# An antibody Fv against a bacterial plasmid stabilization protein

The target, a bacterial plasmid stabilization protein: MTYCFHPAAEAEYLECIAWYESKRPGLGFTYLAEFERVMAVVCESPRRYSVEKGPDVRRIGMKRFPYNVLYRETAGAVQVLAVSHHRRRPQYWLGRL

The starting antibody Fv: VH: QVQLQESGPGLVKPSETLSLTCTVSGFSVSLFYWHWVRQAPGKGLEWLGVIYGSEFRNYNTPFTSRLTISVDTSKNQFSLKLSSVTAADTAVYYCARSDNFYLLHWGQGTLVTVSS VL: EIVLTQSPDFQSVTPKEKVTITCRASQSNEVLIHWYQQKPDQSPKLLIKHATTLESGIPSRFSGSGSGTDFTLTINSLEAEDAATYYCQQYLNRRLTFGQGTKLEIK

Predicted starting complex, target first:
């Protein structure tokens, strides 16, 4: 299964990559690599992880970074709804549904 | 298997509207990022714009006044309209799908010639 | 707006040679560079994603490197079928930009 971003989630992700890269050369690429590992797991088994909002929105944590990936399965693909820092307000992404 | 196929007239007269359609199989057109890219003969690749569903469009700056990209979910297609064409708009036109900030799936391209 | 400048525009190369193509971005820190190969009368084909990651099915003689504003595509032992035009591409603020291209010819 493949994945895509909601436009707002894409913006969040790109900002994170740029921010980490600005703090230390190569850190943005480490963040990207971790995100890709998480998405490979999600795309293999999309229904394995915790439901954030029933019935179809799920959450997975990034192991090395303080972020969660919010996603759903739709139209034969995984849609990333948010790349959310742990300190963001819960469910701020609801308007992206 | 994902396939993208461009279709439309190969010849368009100056000052008229160039209209192309990309037919998508394997995925819903409503979910992913769909791009148009062109290449004038002997020249490099030029990105025209992108559409995501009905919510999001972004066009390359030189084309903002002339370009419209739209989606037809009932036919699983997306389309390009470029108004007021000149000979400078003669090119091979590609449709493409982006995965993760790059264009992995491309159509085969269709040549459009702008000539009297 | 990011401009990508490739170098050289054209290079005549010998099989088995190591070939290096460069791509310079006008801004740093946000640029994810991808590399494409385009043979005559064909659609572009993705070679390298995220500056360094080889796309599935691409021969290991291709590699990518670089960060910030300076990126490199390397062909470590050129094959005859590698005669093509090569493009770098970036994606920022939902806009794509291509470099102007580098044409490689054999001989």
């Amino acid at each position: 299964m493949t994945y895509c971003f909601h436009p707002a989630a894409e913006a969040e992700y790109l900002e994170c990559i740029a921010w980490y890269e600005s703090k230390r050369p190569g850190l943005g690429f480490t963040y990207l690599a971790e995100f890709e590992r998480v998405m490979a797991v999600v795309c293999e088994s999309p229904r394995r992880y915790s439901v954030e909002k029933g019935p179809d929105v799920r959450r997975i944590g990034m192991k090395r970074f303080p972020y969660n990936v919010l996603y759903r399965e739709t139209a034969g693909a995984v849609q990333v709804l948010a790349v959310s820092h742990h300190r963001r307000r819960p469910q701020y992404w609801l308007g992206r549904l | 298997q994902v396939q993208l196929q461009e279709s439309g007239p190969g010849l368009v007269k100056p000052s008229e509207t160039l209209s192309l359609t990309c037919t998508v199989s394997g995925f819903s057109v409503s979910l992913f990022y769909w791009h148009w890219v062109r290449q004038a003969p002997g020249k490099g690749l030029e990105w025209l714009g992108v559409i995501y569903g009905s919510e999001f469009r972004n066009y390359n700056t030189p084309f903002t006044s002339r370009l419209t990209i739209s989606v037809d979910t009932s036919k699983n297609q997306f389309s390009l309209k470029l108004s007021s064409v000149t000979a400078a708009d003669t090119a091979v036109y590609y449709c493409a799908r982006s995965d993760n900030f790059y264009l992995l799936h491309w159509g085969q391209g269709t040549l459009v010639t702008v000539s009297s | 707006e990011i401009v990508l400048t490739q170098s050289p525009d054209f290079q005549s190369v010998t099989p088995k040679e190591k070939v290096t193509i460069t791509c310079r971005a006008s801004q740093s820190n946000e640029v994810l560079i991808h590399w494409y190969q385009q043979k005559p009368d064909q659609s572009p084909k993705l070679l390298i994603k995220h500056a360094t990651t080889l796309e599935s099915g691409i021969p290991s003689r291709f590699s990518g490197s670089g960060s910030g504003t300076d990126f490199t595509l390397t062909i470590n032992s050129l094959e005859a079928e590698d005669a093509a035009t090569y493009y770098c591409q970036q994606y920022l603020n939902r806009r794509l930009t291509f470099g102007q291209g580098t044409k490689l010819e054999i001989k």

The site combined target strand residues, including Tyr3, Cys4, Phe5, Thr74 and Gln79, with a helical surface bearing Pro7, Glu10, Leu14, Ile17, Phe29 and Leu32. Thr2 and Ala75 lay in adjoining loops. Numbering ran sequentially along each chain, without an antibody scheme.

Every structure was computer-generated, and every effect on binding was predicted from those models rather than measured. Each design was built on the best one so far, called the template.

## CDR-H3 and the target's first helix

Heavy-chain N100L+F101Y came out far behind the starting template in the prediction. In CDR-H3, Asn100 had hydrogen-bonded to target Tyr3, while Phe101 had rested against target Phe5, Glu10, Tyr13 and Leu14. The mutant could not be placed reliably. Losing the polar amide or adding a hydroxyl might each have been responsible.

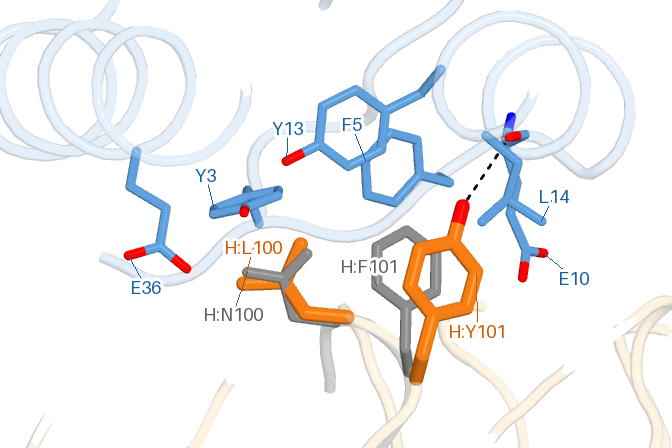
Heavy-chain N100L+F101Y, with old side chains in gray, new ones in orange, and target residues including Tyr3, Phe5 and Tyr13 in blue. Each close-up shows one of several predicted models, with close polar atoms joined by dashes; the discussion ignores those that don't recur across predictions.

## CDR-H1 and the light-chain loops

Heavy-chain L31I + light-chain V31I was superior by the score and became the template. In CDR-H1, isoleucine kept leucine's contacts with target Thr74 and Ala75 but gave up Cys4 and Gln79. In CDR-L1, where valine had made no lasting contact, the larger isoleucine reached target Ile17, Gly28 and Phe29. Covering that hydrophobic patch was a plausible source of the gain, though neither mutation was tested alone.

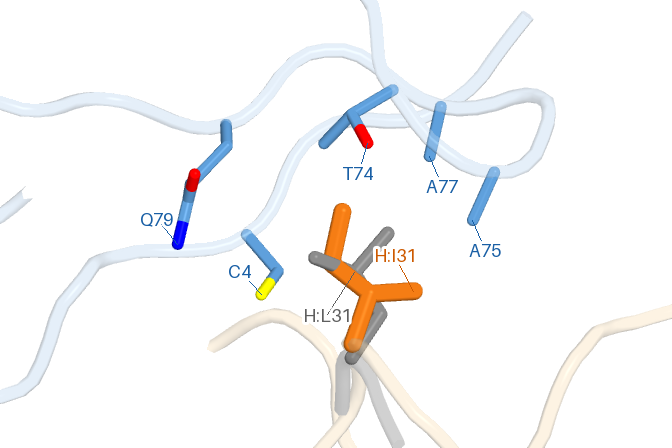
Heavy-chain L31I beside target Cys4, Thr74, Ala75 and Gln79.

Heavy-chain S30N + light-chain R94Q finished about level in silico, so the template stayed. Heavy-chain Ser30 had only grazed target Ala75, and asparagine found no regular partner. In CDR-L3, glutamine preserved arginine's hydrogen bond to the target Pro7 backbone and traded packing there for a hydrogen bond to Glu10. Heavy-chain Asp99 lost a hydrogen bond to target Thr2. A neutral donor therefore seemed tolerable at light-chain position 94.

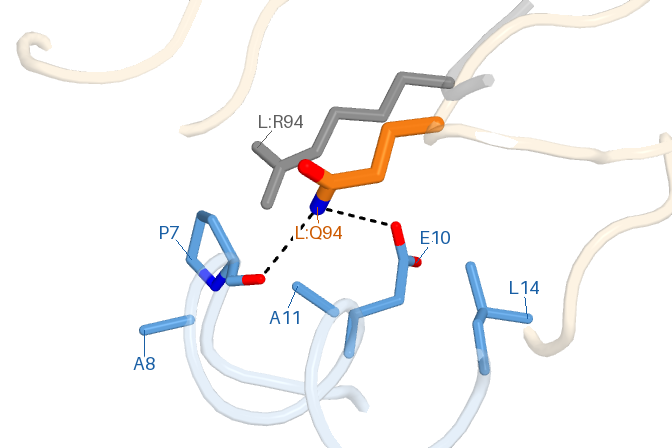
Light-chain R94Q near target Pro7, Glu10 and Leu14.

## The heavy-chain loops along the target's strands

Heavy-chain F32R underperformed badly in silico. The CDR-H1 phenylalanine had lain against target Thr2, Cys4 and Ala77, and with arginine no dependable arrangement emerged. This template apparently could not accommodate a flexible, charged side chain in place of the ring.

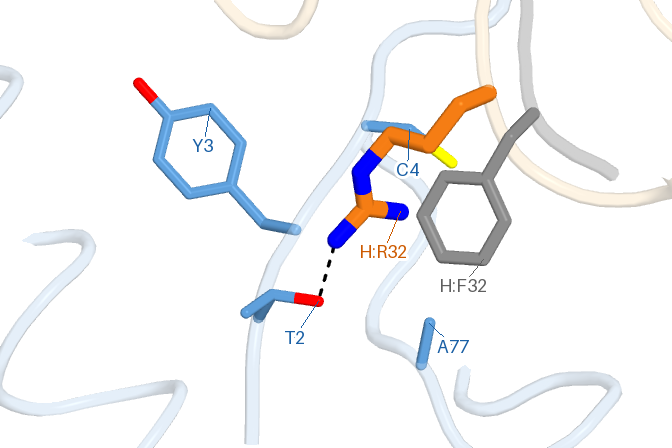
Heavy-chain F32R with target Thr2, Tyr3, Cys4 and Ala77.

Heavy-chain Y52N was far inferior by the score. The CDR-H2 tyrosine had done two jobs, packing against target Pro7 and hydrogen-bonding to Gln79. Asparagine merely brushed the proline, and the bond from heavy-chain Asp99 to target Thr2 disappeared too. Aromatic rings pack well against proline, and asparagine was probably too short for either job.

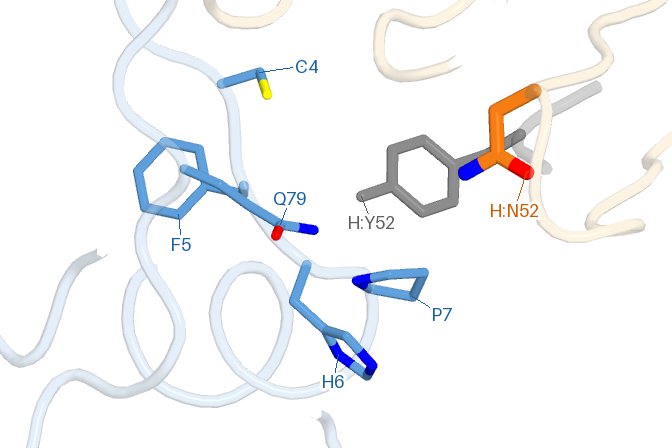
Heavy-chain Y52N near target Pro7 and Gln79.

With heavy-chain F56V+N100I, the design fell far behind in the prediction. Phe56 in CDR-H2 had offered target Pro7 another ring, and Asn100 had supplied the hydrogen bond to target Tyr3. Aliphatic replacements could reproduce neither feature, but the model was too uncertain to show their contacts.

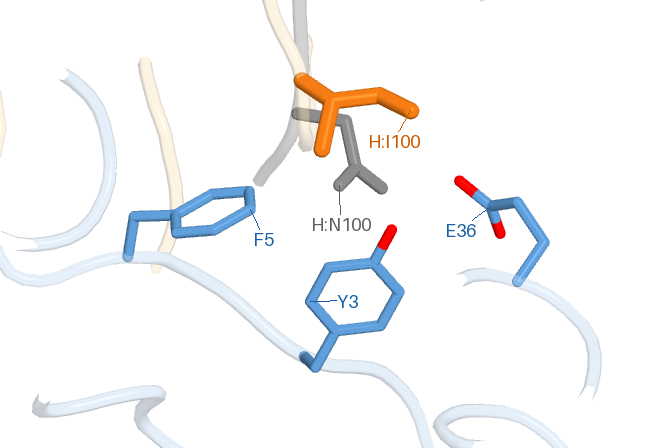
Heavy-chain N100I with target Tyr3, Phe5 and Glu36.

Heavy-chain N100W, on its own, underperformed the template by a wide margin in silico. A bulky indole replaced the small amide that had bonded to target Tyr3, and no trustworthy placement remained. This design isolated the position, suggesting a need for a compact polar side chain.

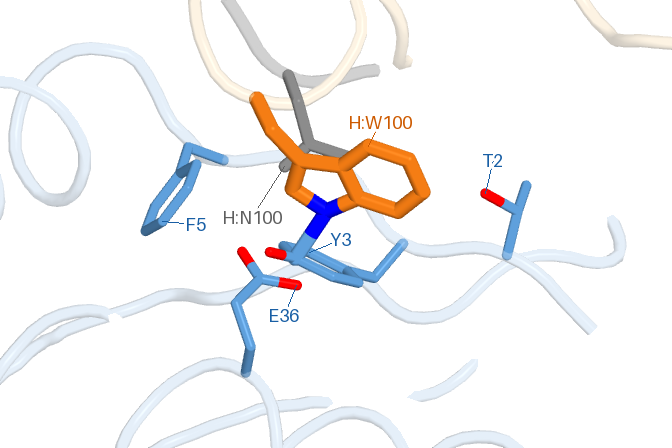
Heavy-chain N100W with target Thr2, Tyr3, Phe5 and Glu36.

## CDR-L1 and the helical surface

Light-chain I33Y came out ahead in the prediction and was carried forward. Neither residue made sustained contact with the target, and the only contact change was that light-chain Tyr91 stopped packing against target Glu10. The contacts did not explain the gain.

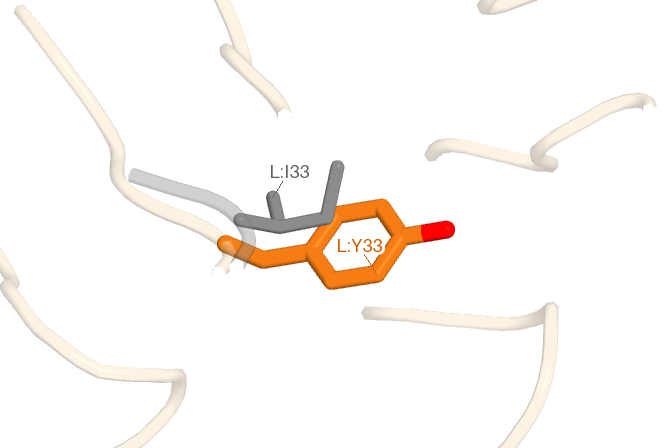
Light-chain I33Y, with no target residue close enough to draw.

Light-chain I31L roughly tied with the new template by the score and was not kept. Isoleucine had touched target Ile17, Gly28 and Phe29, whereas leucine retained only Phe29. Elsewhere, heavy-chain Tyr33 gained packing against target Phe5. Either hydrophobic isomer appeared adequate.

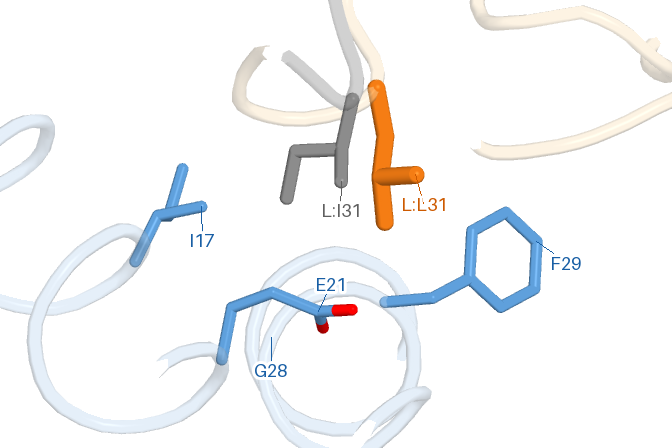
Light-chain I31L beside target Ile17, Glu21, Gly28 and Phe29.

## Around target Thr2

Heavy-chain F32R, now on the template carrying light-chain Tyr33, was inferior by the score. This time arginine could be placed: it hydrogen-bonded to target Thr2 and the Tyr3 backbone and kept the Cys4 contact, but lacked phenylalanine's packing against Thr2 and Ala77. Light-chain Ile31 picked up target Leu32, while heavy-chain Asp99 lost its bond to target Thr2. Burying a charge is costly, and in this setting the new bonds may not have repaid it.

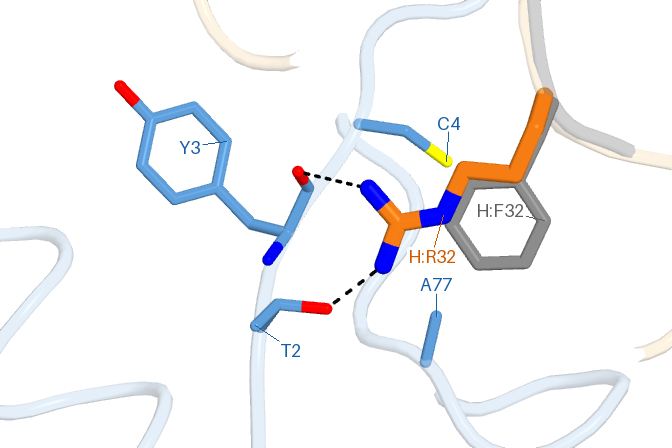
Heavy-chain F32R beside target Thr2, Tyr3, Cys4 and Ala77.

Heavy-chain R97Q came out behind in the prediction. This CDR-H3 arginine had only skimmed target Thr2, and glutamine held no contact. Heavy-chain Ile31 lost target Thr74 and heavy-chain Asp99 lost its Thr2 bond, although light-chain Arg94 gained packing against target Pro7. Arg97 may have helped position neighbouring loops.

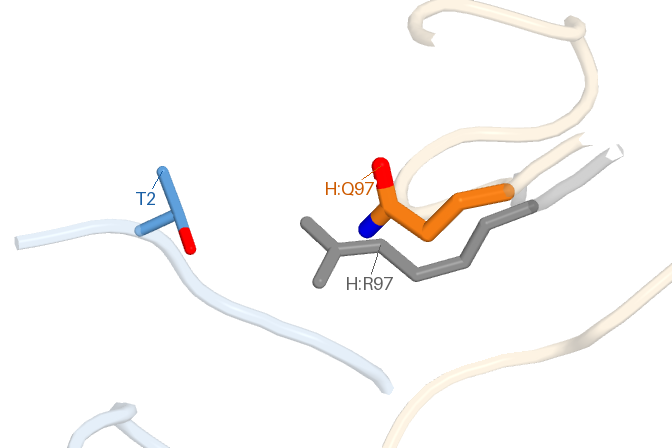
Heavy-chain R97Q near target Thr2.

## CDR-L3

Light-chain L92S underperformed in silico. Neither side chain steadily engaged the target. Light-chain Leu32, Tyr91 and Arg94 actually gained packing against target Leu14, Glu10 and Pro7, respectively, so the contacts left the setback unexplained.

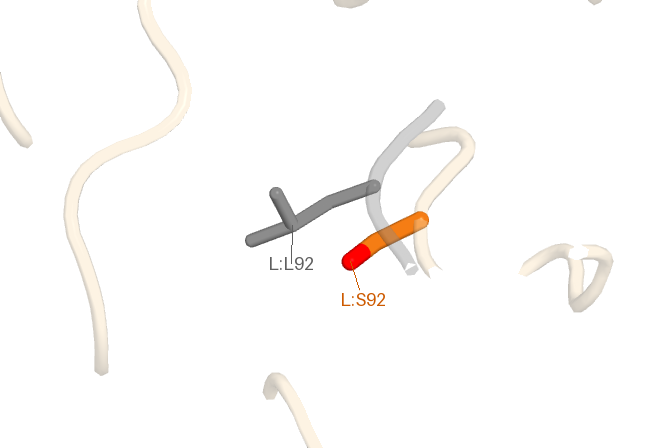
Light-chain L92S, with no target residue near enough to show.

## CDR-H1 and CDR-H3

Heavy-chain I31W+Y33M+N100L+F101V proved far inferior by the score. In the template, Ile31 had touched target Thr74 and Ala75, Tyr33 had bonded to the target Phe5 backbone and leaned on Pro7, Asn100 had bonded to target Tyr3, and Phe101 had met the first helix. The mutant had no reliable placement. Blame could not be divided, though the result matched the other designs that replaced Asn100.

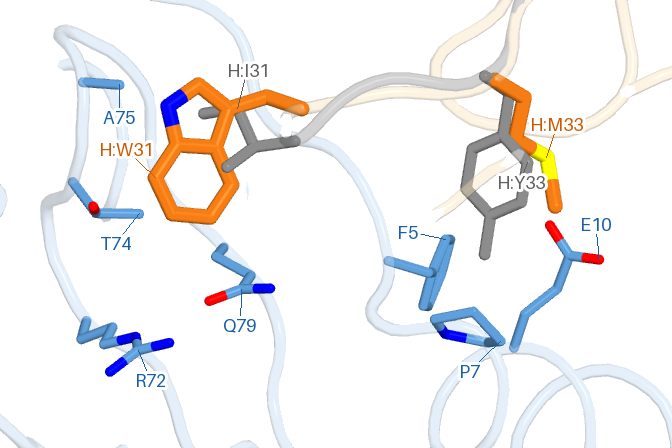
Heavy-chain I31W+Y33M, laid onto the earlier design's pose, near target Phe5, Pro7, Thr74 and Ala75.

Heavy-chain F32R+W34L+F101S + light-chain E30V outperformed the template in silico and replaced it. Heavy-chain Arg32 again exchanged some of phenylalanine's packing for hydrogen bonds to target Thr2 and the Tyr3 backbone, keeping Cys4. Heavy-chain Ser101 gave up all the former ring's contacts, while heavy-chain position 34 and light-chain position 30 had no stable contact before or after.

Nearby, heavy-chain Ile31 gained target Cys4, and heavy-chain Tyr33 and Asn100 both settled against target Phe5, although heavy-chain Asp99 lost its Thr2 bond. Smaller side chains might have let the loops reseat in a way that suited arginine. Since F32R alone had fallen behind, its effect seemed to depend on context, and no single mutation could take the credit.

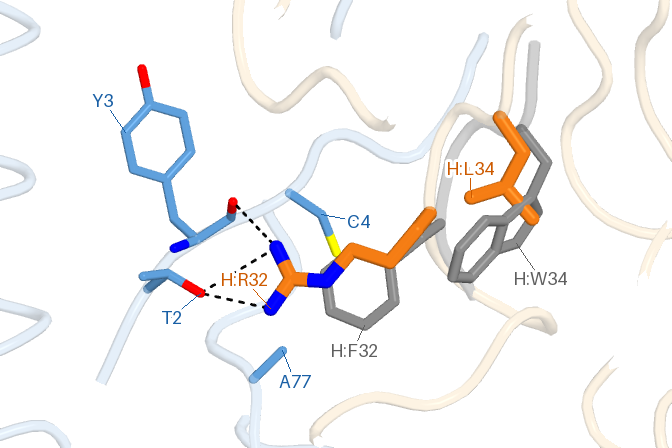
Heavy-chain F32R+W34L with target Thr2, Tyr3, Cys4 and Ala77.

Heavy-chain R97T came out behind this template in the prediction. Threonine lost only a glancing contact with target Thr2, yet heavy-chain Arg32 and Tyr33 lost their hydrogen bonds to the target backbone at Tyr3 and Phe5. Tyr33 also stopped packing against Phe5, instead touching and hydrogen-bonding to target Glu10. As with glutamine, the changes suggested that Arg97 supported CDR-H1 indirectly.

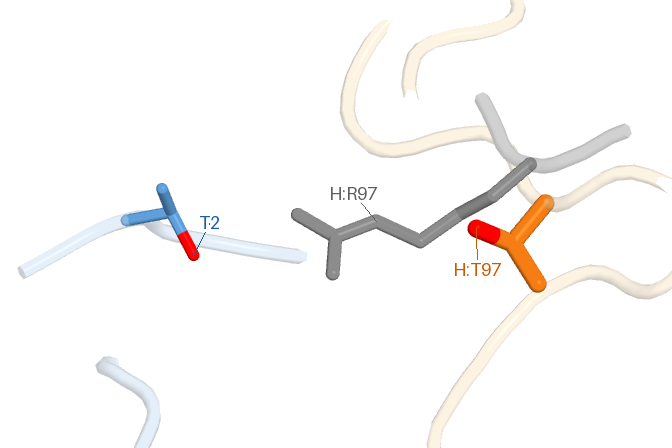
Heavy-chain R97T near target Thr2.

## The whole interface

The best design overall was: VH: QVQLQESGPGLVKPSETLSLTCTVSGFSVSIRYLHWVRQAPGKGLEWLGVIYGSEFRNYNTPFTSRLTISVDTSKNQFSLKLSSVTAADTAVYYCARSDNSYLLHWGQGTLVTVSS VL: EIVLTQSPDFQSVTPKEKVTITCRASQSNVILYHWYQQKPDQSPKLLIKHATTLESGIPSRFSGSGSGTDFTLTINSLEAEDAATYYCQQYLNRRLTFGQGTKLEIK

It carried heavy-chain L31I+F32R+W34L+F101S and light-chain E30V+V31I+I33Y. It came out far ahead of the start in the prediction, with a confidently modelled interface.

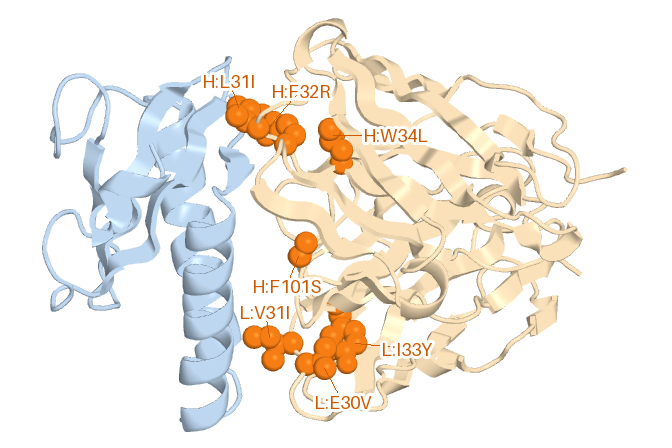
The whole final complex, with the target in pale blue, the binder in pale orange, and side chains that differ from the start as orange spheres.

Along the target's first strand, the predictions favored hydrogen bonding, supplied by heavy-chain Arg32, Tyr33 and the small, polar Asn100, which finally bonded to target Tyr3, Tyr13 and Glu36. They favored aromatic rings around target Pro7, from heavy-chain Tyr33, Tyr52 and Phe56, and an aliphatic heavy-chain residue 31 against target Thr74 and Ala75.

On the helices, they favored isoleucine or leucine at light-chain position 31 against target Phe29. Light-chain His50 and Ala51 added packing, while light-chain Tyr91 and a donor at position 94 served target Glu10. Tyrosine was preferred at light-chain position 33 despite lacking steady contact.

The changes to avoid, by these predictions, were hydrophobic replacements for heavy-chain Asn100, shortening heavy-chain Tyr52, and introducing heavy-chain Arg32 without its accompanying mutations. Heavy-chain Arg97 and light-chain Leu92 were also best retained, however little they touched the target.